Client: My target is the ribonuclease E inhibitor RraB from Nocardioides, possibly just one domain of it: MKLLRRRRHVRTGNPVDDDLLARIQAKADLHQPRHWTHYLYVADESTARAAADEVLSDGWDLDRVEPVQGSRGWVVVAEQHDAVLSPDRVAAARRFFESLADRCRGGDYGGWQTEV

My starting design is a 70-residue minibinder: QEEEVSFEVAFGNRPFVFSFSEEELRELLKELEERSRSSSSSSSPSSSDREFEFMFDVFKKILERLERRQ

In silico complex, binder last:
């Protein structure tokens, strides 16, 4: 077996994202566009700025690239103002940000947030 | 009667749900910023440190968006 697939979470492939989408769907219509924000942590400024270029190339707006309060790391905050949070889009976004984090010095995908 | 703001976040393997009034959120961020400024930690981040950093950044973003709506 070369790749272990998670079959019980076929919607996004991530149980945390599935649970969060279910909680949001209980309160709001996920077919309506909404503000959607992602947080990527990296080790230093030059890494953050290079990651920001990739974020822009993937079609995200940049909210900010700045030092993390009280630490040496940097945060890249990406957003879309009118996103429809379908399971496929959530899975694709997680795949993009996790892959980018893996290629960045000190990279760590913090997660995502939306407003309800 | 102050409106509460609800938001949903995903971090690691745990979803988080928060609900704050705008005033409560401002007070929380001010207190966290003061505590961060007075602390001189040189340790490498742990997973709980990243969780705190993420939640701080999320709260800051939410407050900024609320302020722009006024």
């Amino acid at each position: 077996m070369k790749l272990l697939r998670r079959r019980r979470h076929v919607r996004t492939g991530n149980p945390v994202d599935d649970d969060l989408l279910a909680r949001i769907q209980a309160k709001a219509d996920l077919h309506q566009p909404r503000h959607w924000t992602h947080y990527l942590y990296v080790a230093d400024e030059s890494t953050a700025r290079a990651a920001a270029d990739e974020v822009l190339s993937d079609g995200w707006d940049l909210d900010r690239v700045e030092p993390v309060q009280g630490s040496r790391g940097w945060v890249v905050v990406a957003e879309q103002h009118d996103a429809v949070l379908s399971p496929d889009r959530v899975a694709a976004a997680r795949r993009f940000f996790e892959s980018l984090a893996d290629r960045c010095r000190g990279g760590d995908y913090g997660g995502w947030q939306t407003e309800v | 009667q102050e409106e509460e703001v609800s938001f949903e976040v995903a971090f690691g393997n745990r979803p988080f749900v928060f609900s704050f009034s705008e005033e409560e959120l401002r007070e929380l961020l001010k207190e966290l910023e003061e505590r961060s400024r007075s602390s001189s930690s040189s340790s490498s981040p742990s997973s709980s440190d990243r969780e705190f950093e993420f939640m701080f950044d999320v709260f800051k973003k939410i407050l900024e968006r609320l302020e722009r709506r006024q």

Where does it sit?

Consultant: Its first strand pairs with the target's strand at Trp112 and Thr114, beside a target helix bearing Leu20, Ile24 and Lys27. Its second helix lies across the target's sheet, over Tyr39 and Tyr41. All the structures and binding effects here are computed, not measured.

Client: Taking that design as the template, is binding predicted to survive R50K, E53Q and I62V together?

Consultant: Yes, essentially intact, and the template stays. All three lie in the binder's second helix. Lys50 only grazes the target's Asp108, where Arg50 forms a salt bridge and also leans on Tyr41. Gln53 keeps the target's Val68 and gains Tyr41, but drops the hydrogen bond to Ser71. Val62 largely withdraws from the target's Gln113 and Glu115. Gains and losses may offset each other, but the changes cannot be judged separately.

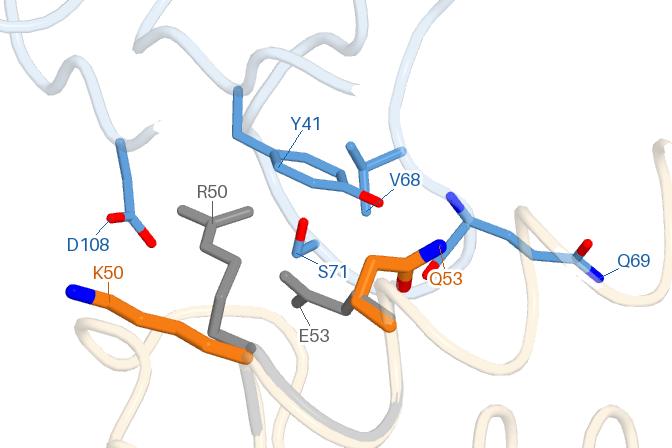
E53Q and R50K near the target's Tyr41, Val68, Ser71 and Asp108, with old side chains gray, new ones orange and target residues blue. Each close-up shows one of several predicted models, with close polar atoms joined by dashes; the text counts only contacts that most of the models share.

Client: What is the predicted effect of R50N on binding?

Consultant: Decline. The short, neutral asparagine loses the target's Tyr41 and hardly reaches Asp108. Arginine's length and charge probably both help it span that pair, so Arg50 stays.

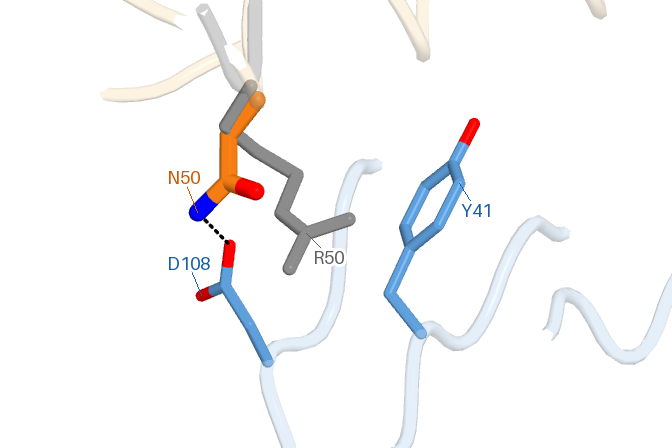
R50N beside the target's Tyr41 and Asp108.

Client: Will S36D, E53D and I62K together let the binder engage more strongly?

Consultant: No, less strongly by prediction, and the mutant has no reliable placement. In the template, Ser36 of the first helix brushes the target's Gln69 and Gly70, Glu53 meets Val68 and Ser71, and Ile62 rests against Gln113 and Glu115. Aspartate might be too short for Ser71, or lysine a poor substitute for isoleucine's branched surface, but no single change can be blamed. None is kept.

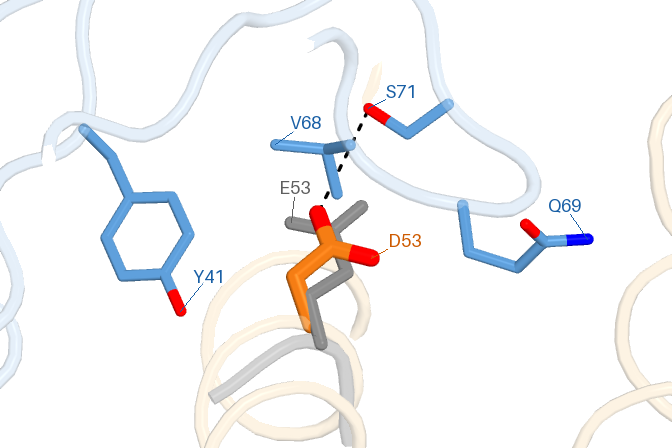
E53D with the target's Tyr41, Val68, Gln69 and Ser71.

Client: Does binding come through K60L intact?

Consultant: No, it is predicted to weaken sharply, and the binder's position becomes uncertain. Lys60, in the second helix, forms a salt bridge with the target's Glu66 while lying near the like-charged Arg64. Leucine removes both the attraction and the repulsion, and the attraction seems to matter more.

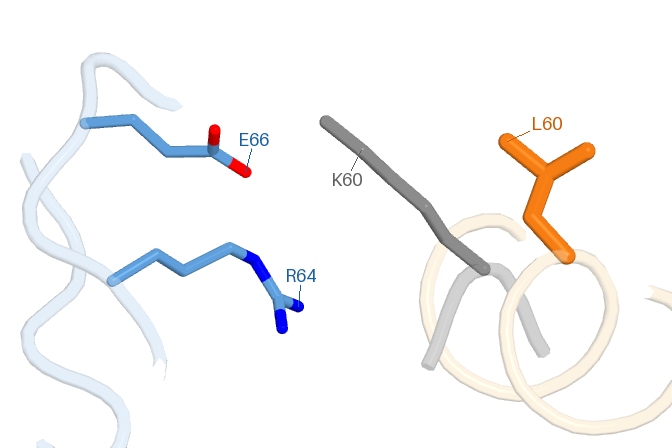
K60L near the target's Arg64 and Glu66.

Client: Sum up the predicted binding consequence of S6D.

Consultant: None. Position 6, in the first strand, makes only glancing contact with the target's Lys27 and Val116 as either residue, so the new charge finds no firm partner. The binder's Arg69 also loses its salt bridge to the target's Glu115, with no evident net cost. The template is unchanged.

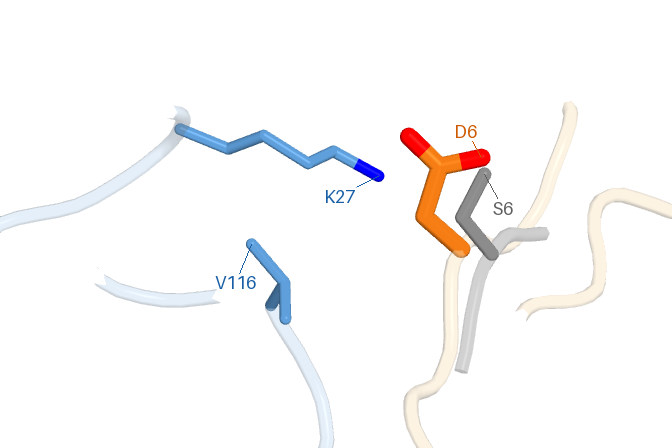
S6D beside the target's Lys27 and Val116.

Client: Will A10D give a stronger hold?

Consultant: No, a far weaker one is predicted, with no dependable bound arrangement. Ala10, in the first strand, hydrogen-bonds through its backbone to the target's Trp112 and nestles against that residue. A carboxylate is probably costly to shield from water there.

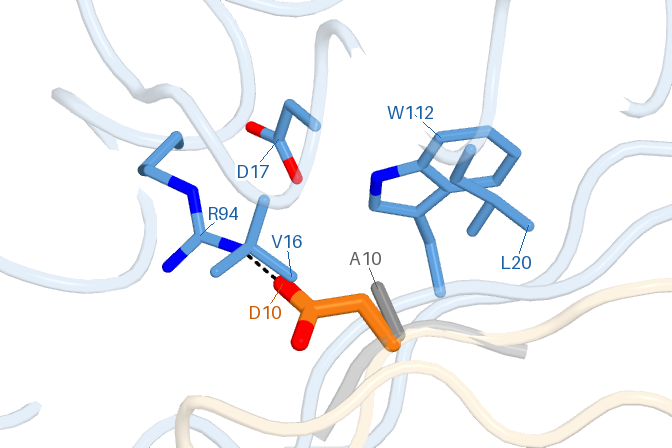
A10D among the target's Val16, Asp17, Leu20, Arg94 and Trp112.

Client: Can binding survive A10K?

Consultant: No, predicted binding again falls steeply and the mutant cannot be placed with confidence. Since both charges fare badly, the space beside the target's Trp112 seems to suit something small and nonpolar, though size and charge are not separated. Ala10 stays.

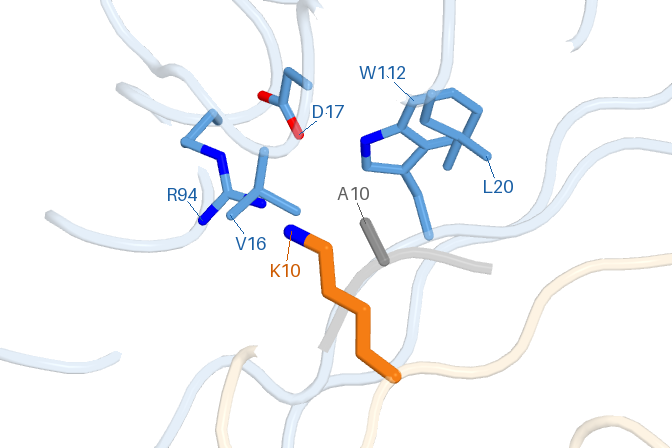
A10K, laid onto the template's pose, among the target's Val16, Asp17, Leu20, Arg94 and Trp112.

Client: What verdict describes the computed effect of E8L?

Consultant: Improvement. Glu8, in the first strand, lies against the target's Leu20, Ile24 and Val116 and forms a salt bridge with Lys27. Leucine gives up the bridge, keeps the nonpolar contacts and the backbone hydrogen bond to Thr114, and adds Arg23. The binder's Phe7 also settles against the target's Glu115. A greasy patch plausibly gains more from leucine than from a charge paired at its rim. This mutant becomes the template.

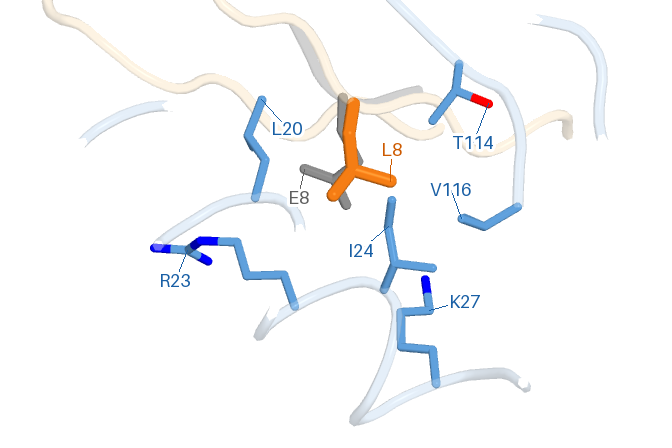
E8L with the target's Leu20, Arg23, Ile24, Lys27, Thr114 and Val116.

Client: Will R50W let the binder engage more strongly?

Consultant: No, less strongly in the prediction. Tryptophan touches both Tyr41 and Asp108 on the target, but cannot form the salt bridge. Together with the asparagine result, this suggests that positive charge matters beyond bulk. That also fits lysine being tolerated, although it came with other changes. Arg50 remains.

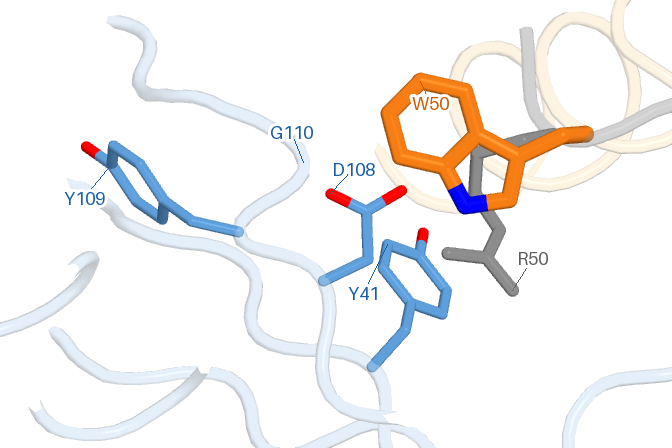
R50W near the target's Tyr41, Asp108, Tyr109 and Gly110.

Client: Does binding hold up under V58F?

Consultant: No, the predicted loss is large. Val58, in the second helix, fits against the target's Tyr39 and Gln113, and phenylalanine keeps only Gln113. The binder's Glu53 also loses Val68 and Ser71, and its Phe54 loses Tyr41. New contacts, including the binder's Phe11 with Tyr41, do not compensate. The ring is probably too big and shifts the helix, so valine stays.

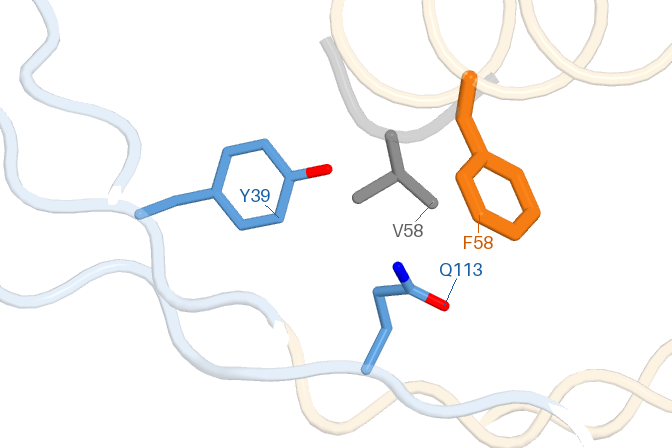
V58F against the target's Tyr39 and Gln113.

Client: Give me a verdict on the predicted effect of P15A.

Consultant: Improvement. Pro15, in the second strand, touches the target's Val16 and Leu20, while alanine touches only Leu20, so the contacts do not explain the gain. Proline lacks a backbone amide hydrogen and restricts strand geometry, so alanine may let the binder's own sheet form better. The template now carries E8L and P15A.

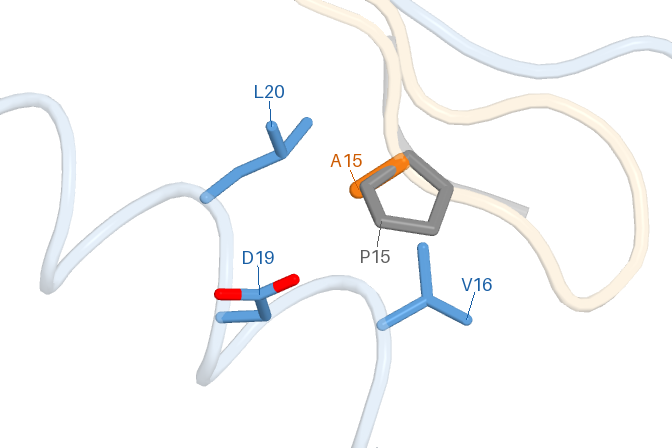
P15A near the target's Val16, Asp19 and Leu20.

Client: Will L8E strengthen engagement in this template?

Consultant: No, it is predicted to weaken it. Glutamate regains the salt bridge to the target's Lys27 and still meets Leu20, Ile24 and Val116, but both it and the binder's Val17 lose touch with Arg23. The swap favors leucine in either direction, supporting a nonpolar preference here, and Leu8 is retained.

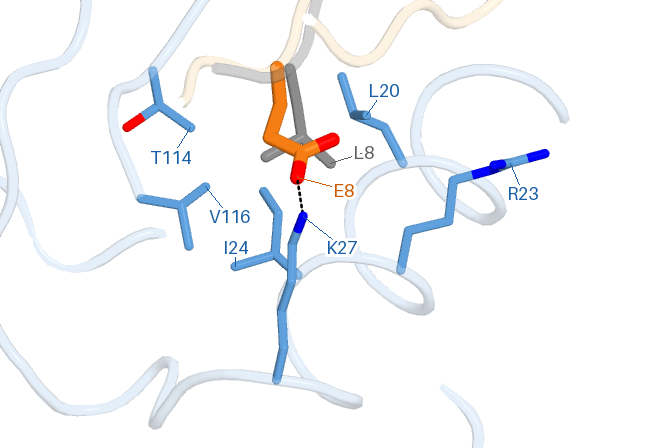
L8E with the target's Leu20, Arg23, Ile24, Lys27, Thr114 and Val116.

Client: Does binding survive S6Q, G12A and R37K in combination?

Consultant: No, modelled binding weakens. Gln6 keeps the backbone hydrogen bond that Ser6 now makes to the target's Val116 and adds a hydrogen bond to Lys27. Loop position 12 only skims the target's Val16 and Gly110 either way, and position 37, in the first helix, stays clear of the target. Elsewhere, the binder's Val9 loses Gln113 and its Asp57 loses a salt bridge to the target's Arg64. Alanine might strain a turn that needs glycine, but the cause is not isolated. All three are dropped.

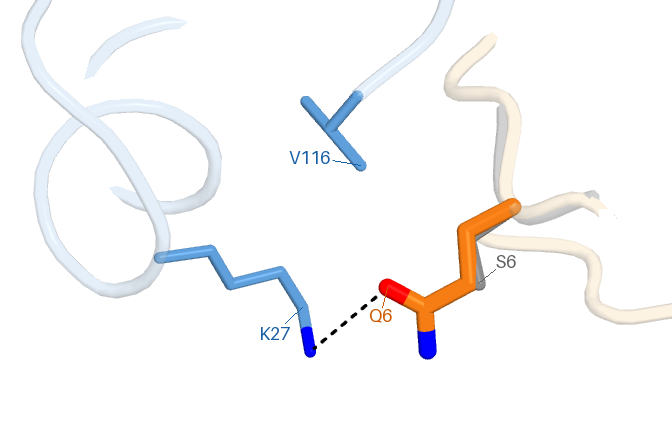
S6Q beside the target's Lys27 and Val116.

Client: How is N13L expected to affect binding?

Consultant: Decline, and a steep one. Both side chains merely brush the target's Val16, so the contacts offer no explanation. Asn13 sits in the loop between the binder's strands, and asparagine can adopt turn conformations that suit leucine poorly. The cost may therefore lie in the binder's own shape. Asn13 stays.

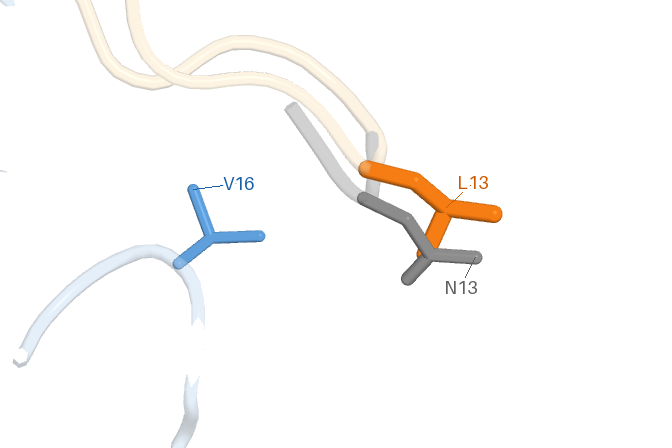
N13L near the target's Val16.

Client: Will E64Y make the binder engage more strongly?

Consultant: No, about as strongly by prediction. The binder's Glu64, in the second helix, sits near the target's like-charged Asp63. Tyrosine removes that pairing but finds no lasting contact of its own. The repulsion seems to cost little, and the template stands.

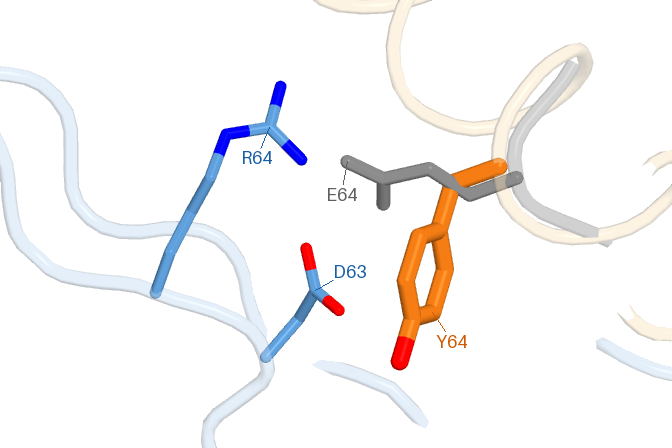
E64Y near the target's Asp63 and Arg64.

Client: Does binding survive R14K, V17E and E27A together?

Consultant: Yes, and it is predicted to improve. In the second strand, Val17 simply leans on the target's Arg23, whereas Glu17 forms salt bridges with Arg23 and Lys27. Position 14 only grazes the target's Val16 as either residue, and the binder's position 27, in the first helix, makes no sustained contact. The binder's Ala15 loses the target's Leu20. The new bridges are a plausible source of the gain, but V17E is never tested alone. All three enter the template.

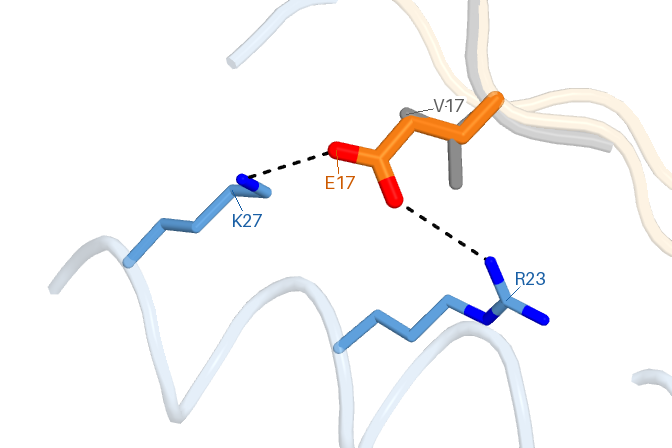
V17E with the target's Arg23 and Lys27.

Client: Which design comes out best overall?

Consultant: The one carrying E8L, R14K, P15A, V17E and E27A. It is predicted to bind far better than the start, with a confidently modelled interface: QEEEVSFLVAFGNKAFEFSFSEEELRALLKELEERSRSSSSSSSPSSSDREFEFMFDVFKKILERLERRQ

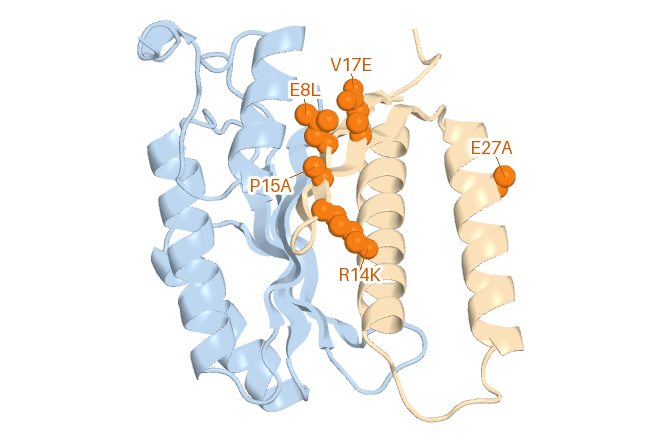
The whole final complex, with the target pale blue, the binder pale orange and side chains that differ from the start as orange spheres.

Client: So what does this target want from a binder?

Consultant: The predictions favor a strand paired by its backbone with the target's Trp112, Thr114 and Val116, with a small nonpolar residue at binder position 10 and leucine at 8 against the Leu20 and Ile24 patch. In the next strand they favor alanine over proline at 15 and, less certainly, glutamate at 17 facing the target's Arg23 and Lys27.

Along the helix, they favor a compact Val58 against the target's Tyr39, with Arg50 and Lys60 supplying positive charges for Asp108 and Glu66. The binder's Phe54, Asp57, Lys61 and Arg65 also line the modelled interface, but are never varied.

The changes to avoid, on these predictions, are charged residues at binder position 10, glutamate at 8, a bulky ring at 58, loss of the positive charge at 50 or 60, and leucine in place of the loop's Asn13.